Designing a nanobody against a Riesia pyrophosphokinase

The target was 2-amino-4-hydroxy-6-hydroxymethyldihydropteridine pyrophosphokinase from Riesia.

Target sequence: MKKLQIAYISVGSNLNNPIYQADRSIISMRNIPDTDLISVSSYYRTKPIGNSNQPDYLNAVVSIKTQLSPKVLLSYIQKIEFKQGRTRTKEKWTSRTLDLDILLYGNMMVKEKNLVIPHPELKNRYFLLYMIYKEDPNLIFPDGQSILDMMNKCQKVSFSVLKKNPL

Starting nanobody, numbered sequentially rather than by an antibody scheme: QVQLVESGGGLVQAGGSLRLSCAASGSTLTLRLMGWYRQAPGKERELVAAIYTVIGITYYADSVKGRFTISRDNAKNTVYLQMNSLKPEDTAVYYCAAIGSLSRKEYWGQGTQVTVSS

Every structure and binding outcome here was computed from a model, not measured.

Carrying Leu33→Ser + Gly56→Asp + Ser103→Gly, the binder was predicted to hold the target about as well as the starting design, which was retained. In CDR1, Leu33 had rested against the target's Trp93, which the shorter serine hardly reached. In CDR3, Gly103 gave up serine's contact with target Glu121, while CDR2 position 56 had no lasting partner either way. New contacts from binder Tyr52 to the target's Glu81 and Trp93 may have offset the losses.

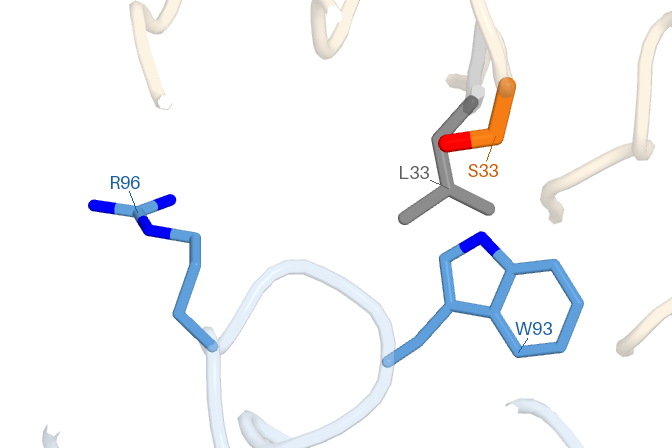
Leu33→Ser near target Trp93 and Arg96, with the old side chain in gray, the new one in orange and target residues in blue. Here and below, any dashes link polar atoms that lie close in one sampled model; the text goes by what most predictions agree on, which may be fewer bonds.

When Leu33→Lys + Ile99→Leu + Ser103→Glu went into the binder, predicted affinity rose, and this mutant became the best design so far. Lys33 still lay against target Trp93, as lysine's long hydrocarbon stem allows. CDR3 residue 99 moved from that tryptophan to target Arg96. Glu103 stayed against target Glu121, although this brought like charges together. The gain could not be assigned to any one substitution.

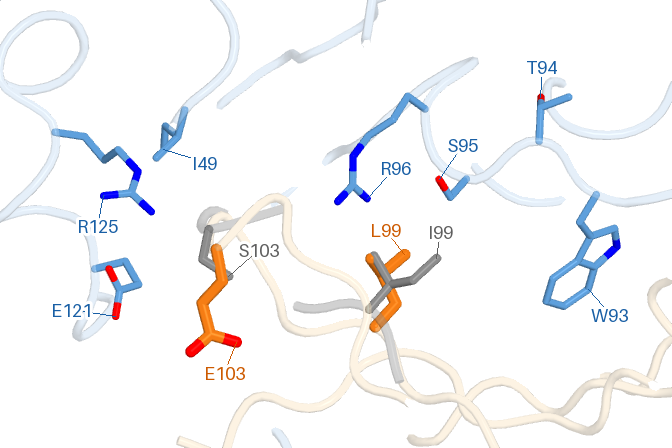
Ser103→Glu and Ile99→Leu, with target Trp93, Arg96, Glu121 and Arg125.

The complex with the binder bearing Lys33→Pro + Tyr52→Trp + Tyr59→Ser was predicted to be far looser than with the best design so far. The mutant could not be placed reliably, so its contacts were unknown. Previously, Lys33 had met target Trp93, while in CDR2, Tyr52 had leaned on target Gln78 and Phe82 and Tyr59 had grazed target Arg86. Proline may have distorted the backbone, or tryptophan may have crowded the target helix.

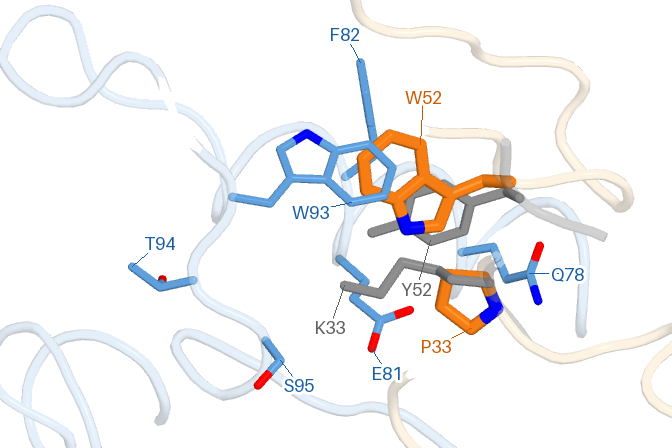
Tyr52→Trp and Lys33→Pro laid onto the earlier design's pose, with target Gln78, Glu81, Phe82 and Trp93.

With Ile55→Tyr + Leu99→Ile + Leu102→Met applied, modeled binding was greatly reduced. Ile55 in CDR2 had fitted against the target helix at Ser75, Gln78 and Lys79. Tyrosine kept only the Lys79 packing, with a backbone hydrogen bond to Gln78. In CDR3, Ile99 traded target Arg96 for Trp93 and Thr94, and Met102 occupied much the same pocket as leucine but lost its backbone hydrogen bond to target Arg125. A poorer fit in either loop could have been responsible.

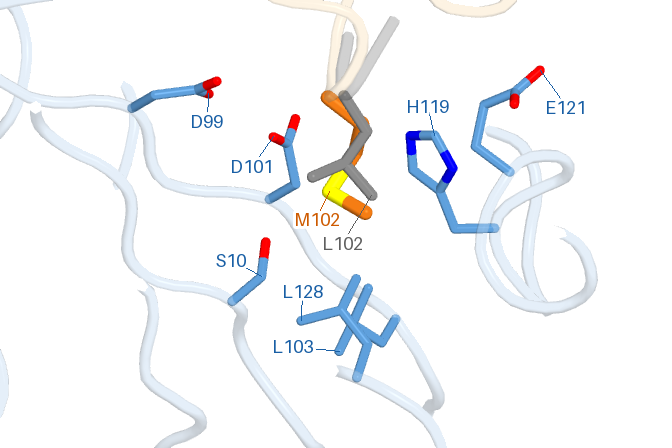
Leu102→Met among target Asp101, Leu103, His119, Glu121 and Leu128.

Consider Tyr59→Leu + Leu99→Met + Leu102→Glu, which sharply worsened predicted binding. Binder Leu102 had nestled among the target's Asp101, His119, Glu121 and Leu128. Glutamate touched target Pro120 instead, plausibly repelled by the pocket's acids, and the whole binder shifted. Leu59 gained packing with target Phe82 and Arg86, and Met99 moved from target Arg96 to Trp93, but binder Leu29 lost its hold around target Asn114.

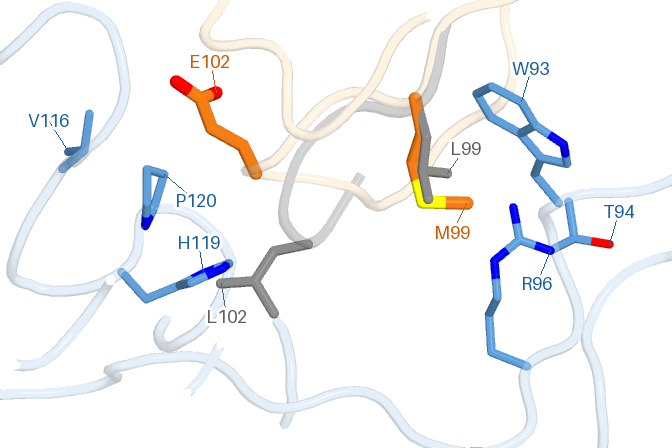
Leu102→Glu and Leu99→Met, with the old binder laid onto the new pose beside target Trp93, Arg96, His119 and Pro120.

The binder with Ile57→Leu roughly matched the best design so far in predicted binding, and the substitution was not kept. Both versions of this CDR2 residue sat against target Phe82, suggesting that the ring accepted either hydrophobic shape.

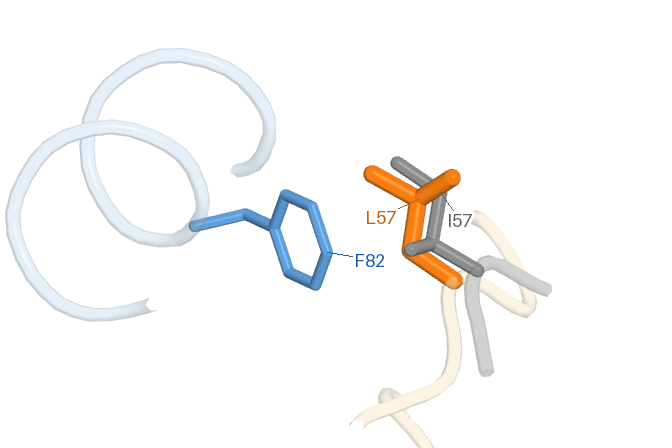
Ile57→Leu beside target Phe82.

Carrying Leu99→Ile + Arg104→His + Glu106→Arg, all in CDR3, the binder formed a much weaker predicted interaction than the best design so far. His104 stayed against target Tyr57 and bonded through its backbone to target Gln54, but lacked arginine's hydrogen bond to target Asn59. Ile99 only brushed target Arg96, where leucine had packed. Arg106 reached target Trp93, whereas glutamate had had no stable partner. These mixed changes did not reveal a single cause.

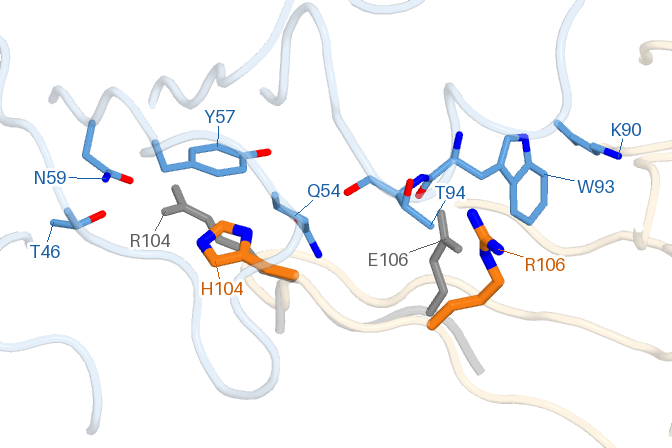
Arg104→His and Glu106→Arg, with target Gln54, Tyr57, Asn59 and Trp93.

When Leu29→Asn + Tyr59→Asp + Leu99→Gln went in, computed affinity held about level, and the best design so far stayed unchanged. In CDR1, Asn29 lost leucine's packing against target Lys111 and Val116, but extended its backbone hydrogen bonding from target Asn114 to include Leu115. Gln99 kept target Arg96 and added packing and a hydrogen bond at Trp93. Asp59 sat near the like-charged target Glu91. Gains and costs may have canceled.

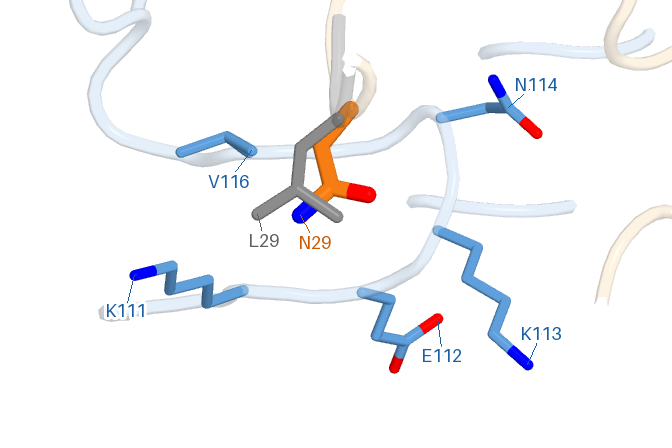
Leu29→Asn alongside target Lys111, Asn114 and Val116.

The complex with the binder bearing Val54→Ile + Ser101→Pro + Leu102→Ala was expected to be far looser, and no dependable placement emerged. Val54 in CDR2 had touched target Leu74, Gln78 and Asn114. In CDR3, Ser101 had hydrogen-bonded to the target's Asp101 and His119, beside the pocket filled by binder Leu102. Proline has no hydroxyl and alanine fills little space, so together they may have removed an anchor.

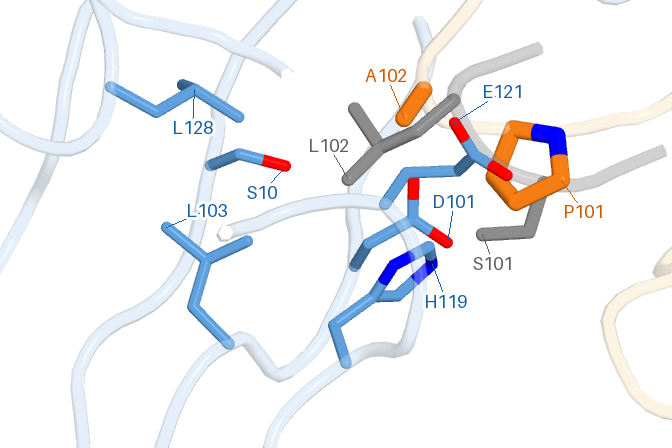
Leu102→Ala and Ser101→Pro, with target Asp101, His119, Glu121 and Leu128.

With Arg32→Lys applied, predicted binding was greatly enhanced, and this mutant became the best design so far. The CDR1 arginine had already formed salt bridges with the target's Glu81, Asp99 and Asp101. Lysine preserved them and added a hydrogen bond to the backbone of target Leu100. Nearby, binder Tyr52 gained a hydrogen bond to target Glu81. Since the substitution came alone and conserved charge, lysine's compact tip probably fitted this acidic cluster better than arginine's broad, flat one.

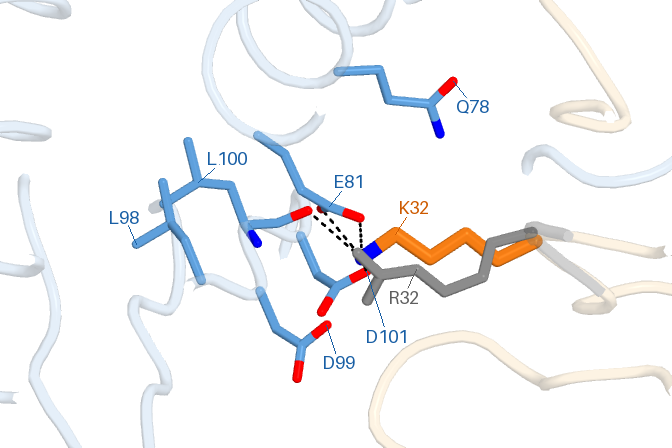
Arg32→Lys among target Glu81, Asp99, Leu100 and Asp101.

Consider Val54→Ile on its own, which worsened predicted binding. Valine in CDR2 now sat among the target's Lys71, Leu74 and Asn114, and isoleucine exchanged Lys71 for Gln78. Contact with target Lys79 also passed from binder Ile57 to Ile55. The extra carbon may have nudged the loop into a less comfortable position along the helix.

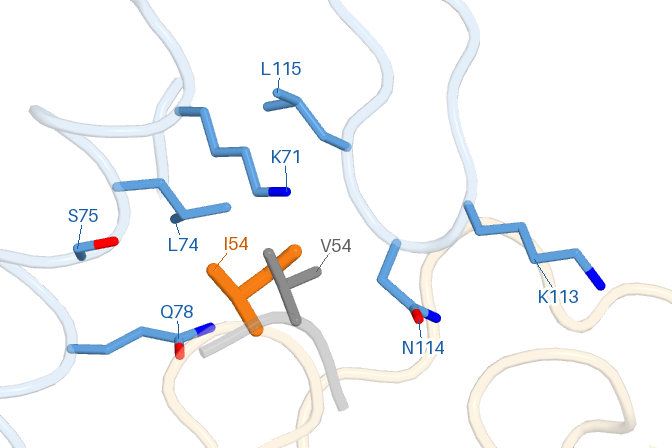
Val54→Ile, with target Lys71, Leu74, Gln78 and Asn114.

The binder with Leu31→Phe + Tyr52→Arg + Leu99→Gln was predicted to underperform the best design so far by a wide margin. In CDR1, Phe31 lost leucine's backbone hydrogen bond to target Asn114, and binder Thr28 and Leu29 lost theirs too. Arg52 gave up tyrosine's contacts with target Gln78 and Glu81 and formed a salt bridge with Glu91. Gln99 engaged target Trp93 and Arg96 as it had in an earlier, neutral mutant, making the other substitutions likelier causes.

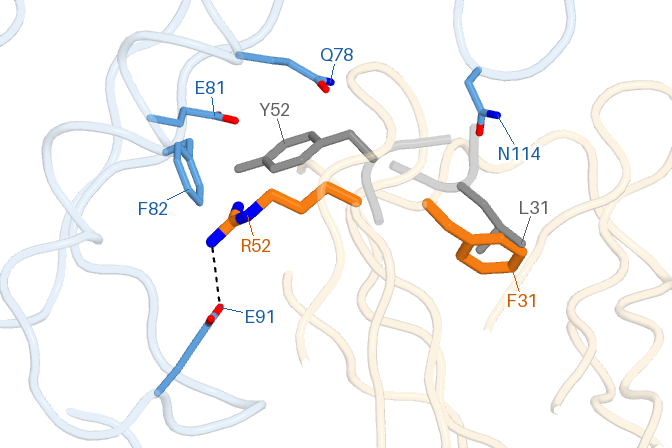
Tyr52→Arg and Leu31→Phe, with target Glu81, Phe82, Glu91 and Asn114.

Carrying Leu31→Lys, the binder formed a far weaker modeled interaction than the best design so far. Lysine found no lasting partner, and the backbone hydrogen bonds from binder residues 28, 29 and 31 to target Asn114 disappeared again. Although Leu31 had bonded through its backbone, its side chain may have held CDR1 in shape, a job that neither lysine nor the bulkier phenylalanine appeared to do.

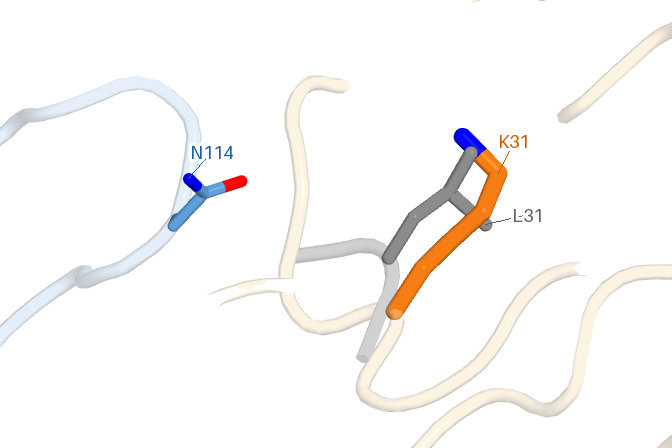
Leu31→Lys near target Asn114.

When Thr30→Tyr + Leu99→Ile + Arg104→Leu went in, predicted affinity fell steeply. In CDR1, Tyr30 kept threonine's contact with target Pro120 but not Val116. Ile99 slipped off target Trp93, and Leu104 left the target's Gln54, Tyr57 and Asn59 for Arg96 and Asp99. Every return to Ile99 had coincided with a large drop, but always alongside other substitutions, so its share was uncertain.

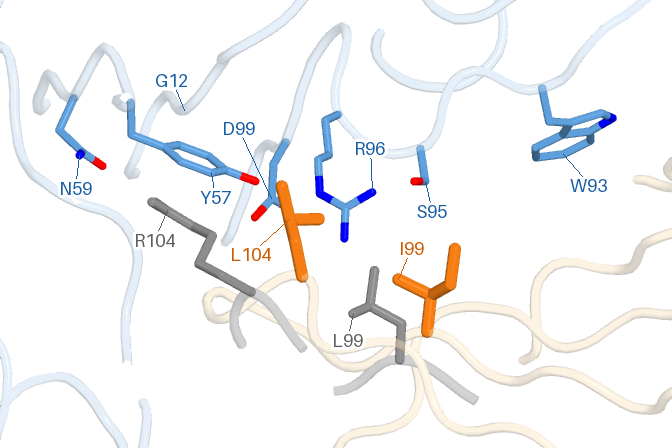
Arg104→Leu and Leu99→Ile, with target Tyr57, Asn59, Trp93, Arg96 and Asp99.

The complex with the binder bearing Thr53→Ile + Ile55→Thr + Gly100→Asn was predicted to be tighter, making this the best design so far. In CDR2, Thr55 kept contact with target Ser75, added Leu74, and replaced isoleucine's packing on Gln78 with a hydrogen bond. A small hydroxyl-bearing residue plausibly suited this partly polar helix face. Ile53 touched target Asn114 as threonine had, and CDR3 position 100 remained without a steady partner. Binder Leu29 and Leu31 lost their backbone bonds to target Asn114, while Leu29 gained packing with target Val116 and Pro120. None of the substitutions was tested alone.

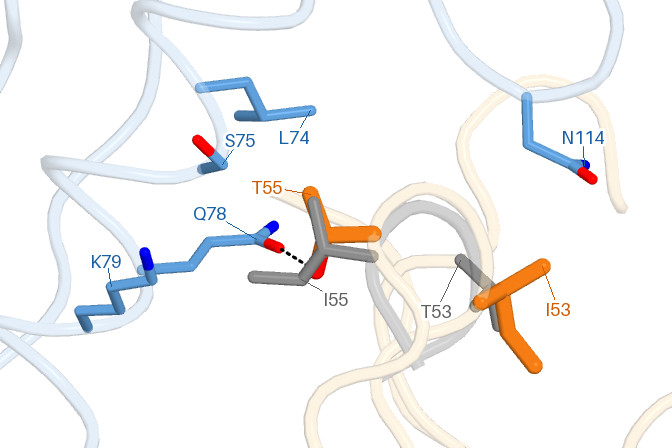
Ile55→Thr and Thr53→Ile, with target Leu74, Ser75, Gln78 and Asn114.

With Arg104→Val applied, predicted binding was roughly maintained, and arginine was retained. Valine still rested on target Tyr57 but lost the hydrogen bond to Asn59, while binder Glu103 gained a backbone hydrogen bond to target Arg96. Neither the charge nor the Asn59 bond seemed essential here, so their loss alone probably did not explain the earlier His104 and Leu104 mutants.

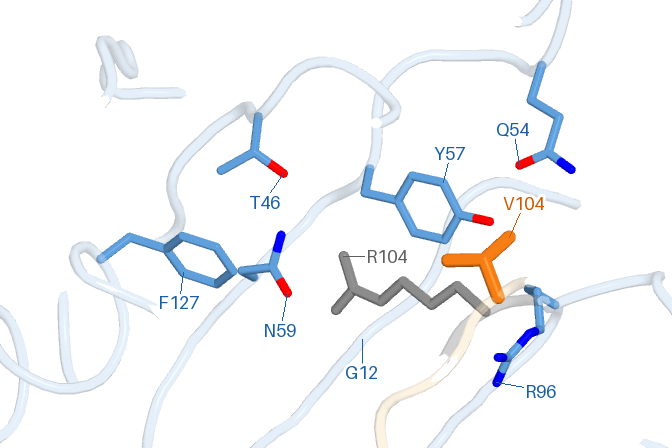
Arg104→Val, with target Gln54, Tyr57, Asn59 and Arg96.

The best design overall carried Arg32→Lys + Leu33→Lys + Thr53→Ile + Ile55→Thr + Ile99→Leu + Gly100→Asn + Ser103→Glu. It was predicted to bind far better than the start, with a confidently modeled interface.

Final sequence: QVQLVESGGGLVQAGGSLRLSCAASGSTLTLKKMGWYRQAPGKERELVAAIYIVTGITYYADSVKGRFTISRDNAKNTVYLQMNSLKPEDTAVYYCAALNSLERKEYWGQGTQVTVSS

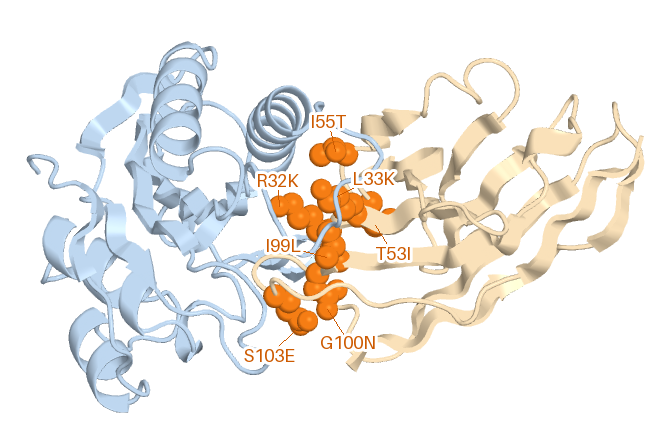
The whole final complex, with the target in pale blue, the binder in pale orange and side chains that differ from the start as orange spheres.

The predictions most clearly favored lysine at binder position 32, facing the target's Glu81, Asp99 and Asp101. In the best design, binder Lys33 also paired with Glu81 and joined Tyr37, Ala97 and Leu99 around target Trp93. CDR3 supplied a small hydrogen-bonding Ser101 for target Asp101 and His119, and a hydrophobic Leu102 for the adjoining pocket. Along the target helix, the favored binder residues were an aromatic, hydrogen-bonding Tyr52, a compact Val54, a polar Thr55 and a hydrophobic residue at 57. Binder Leu31 appeared to support CDR1 beside target Asn114, while position 104 could meet target Tyr57 with either arginine or valine.

The predictions argued directly against lysine at binder position 31 and isoleucine at 54. With less certainty, because these came in combinations, they also disfavored proline at 33 or 101, phenylalanine at 31, tyrosine at 55, isoleucine at 99, and the replacements tried for Tyr52 and Leu102, including an acid directed at the already acidic pocket.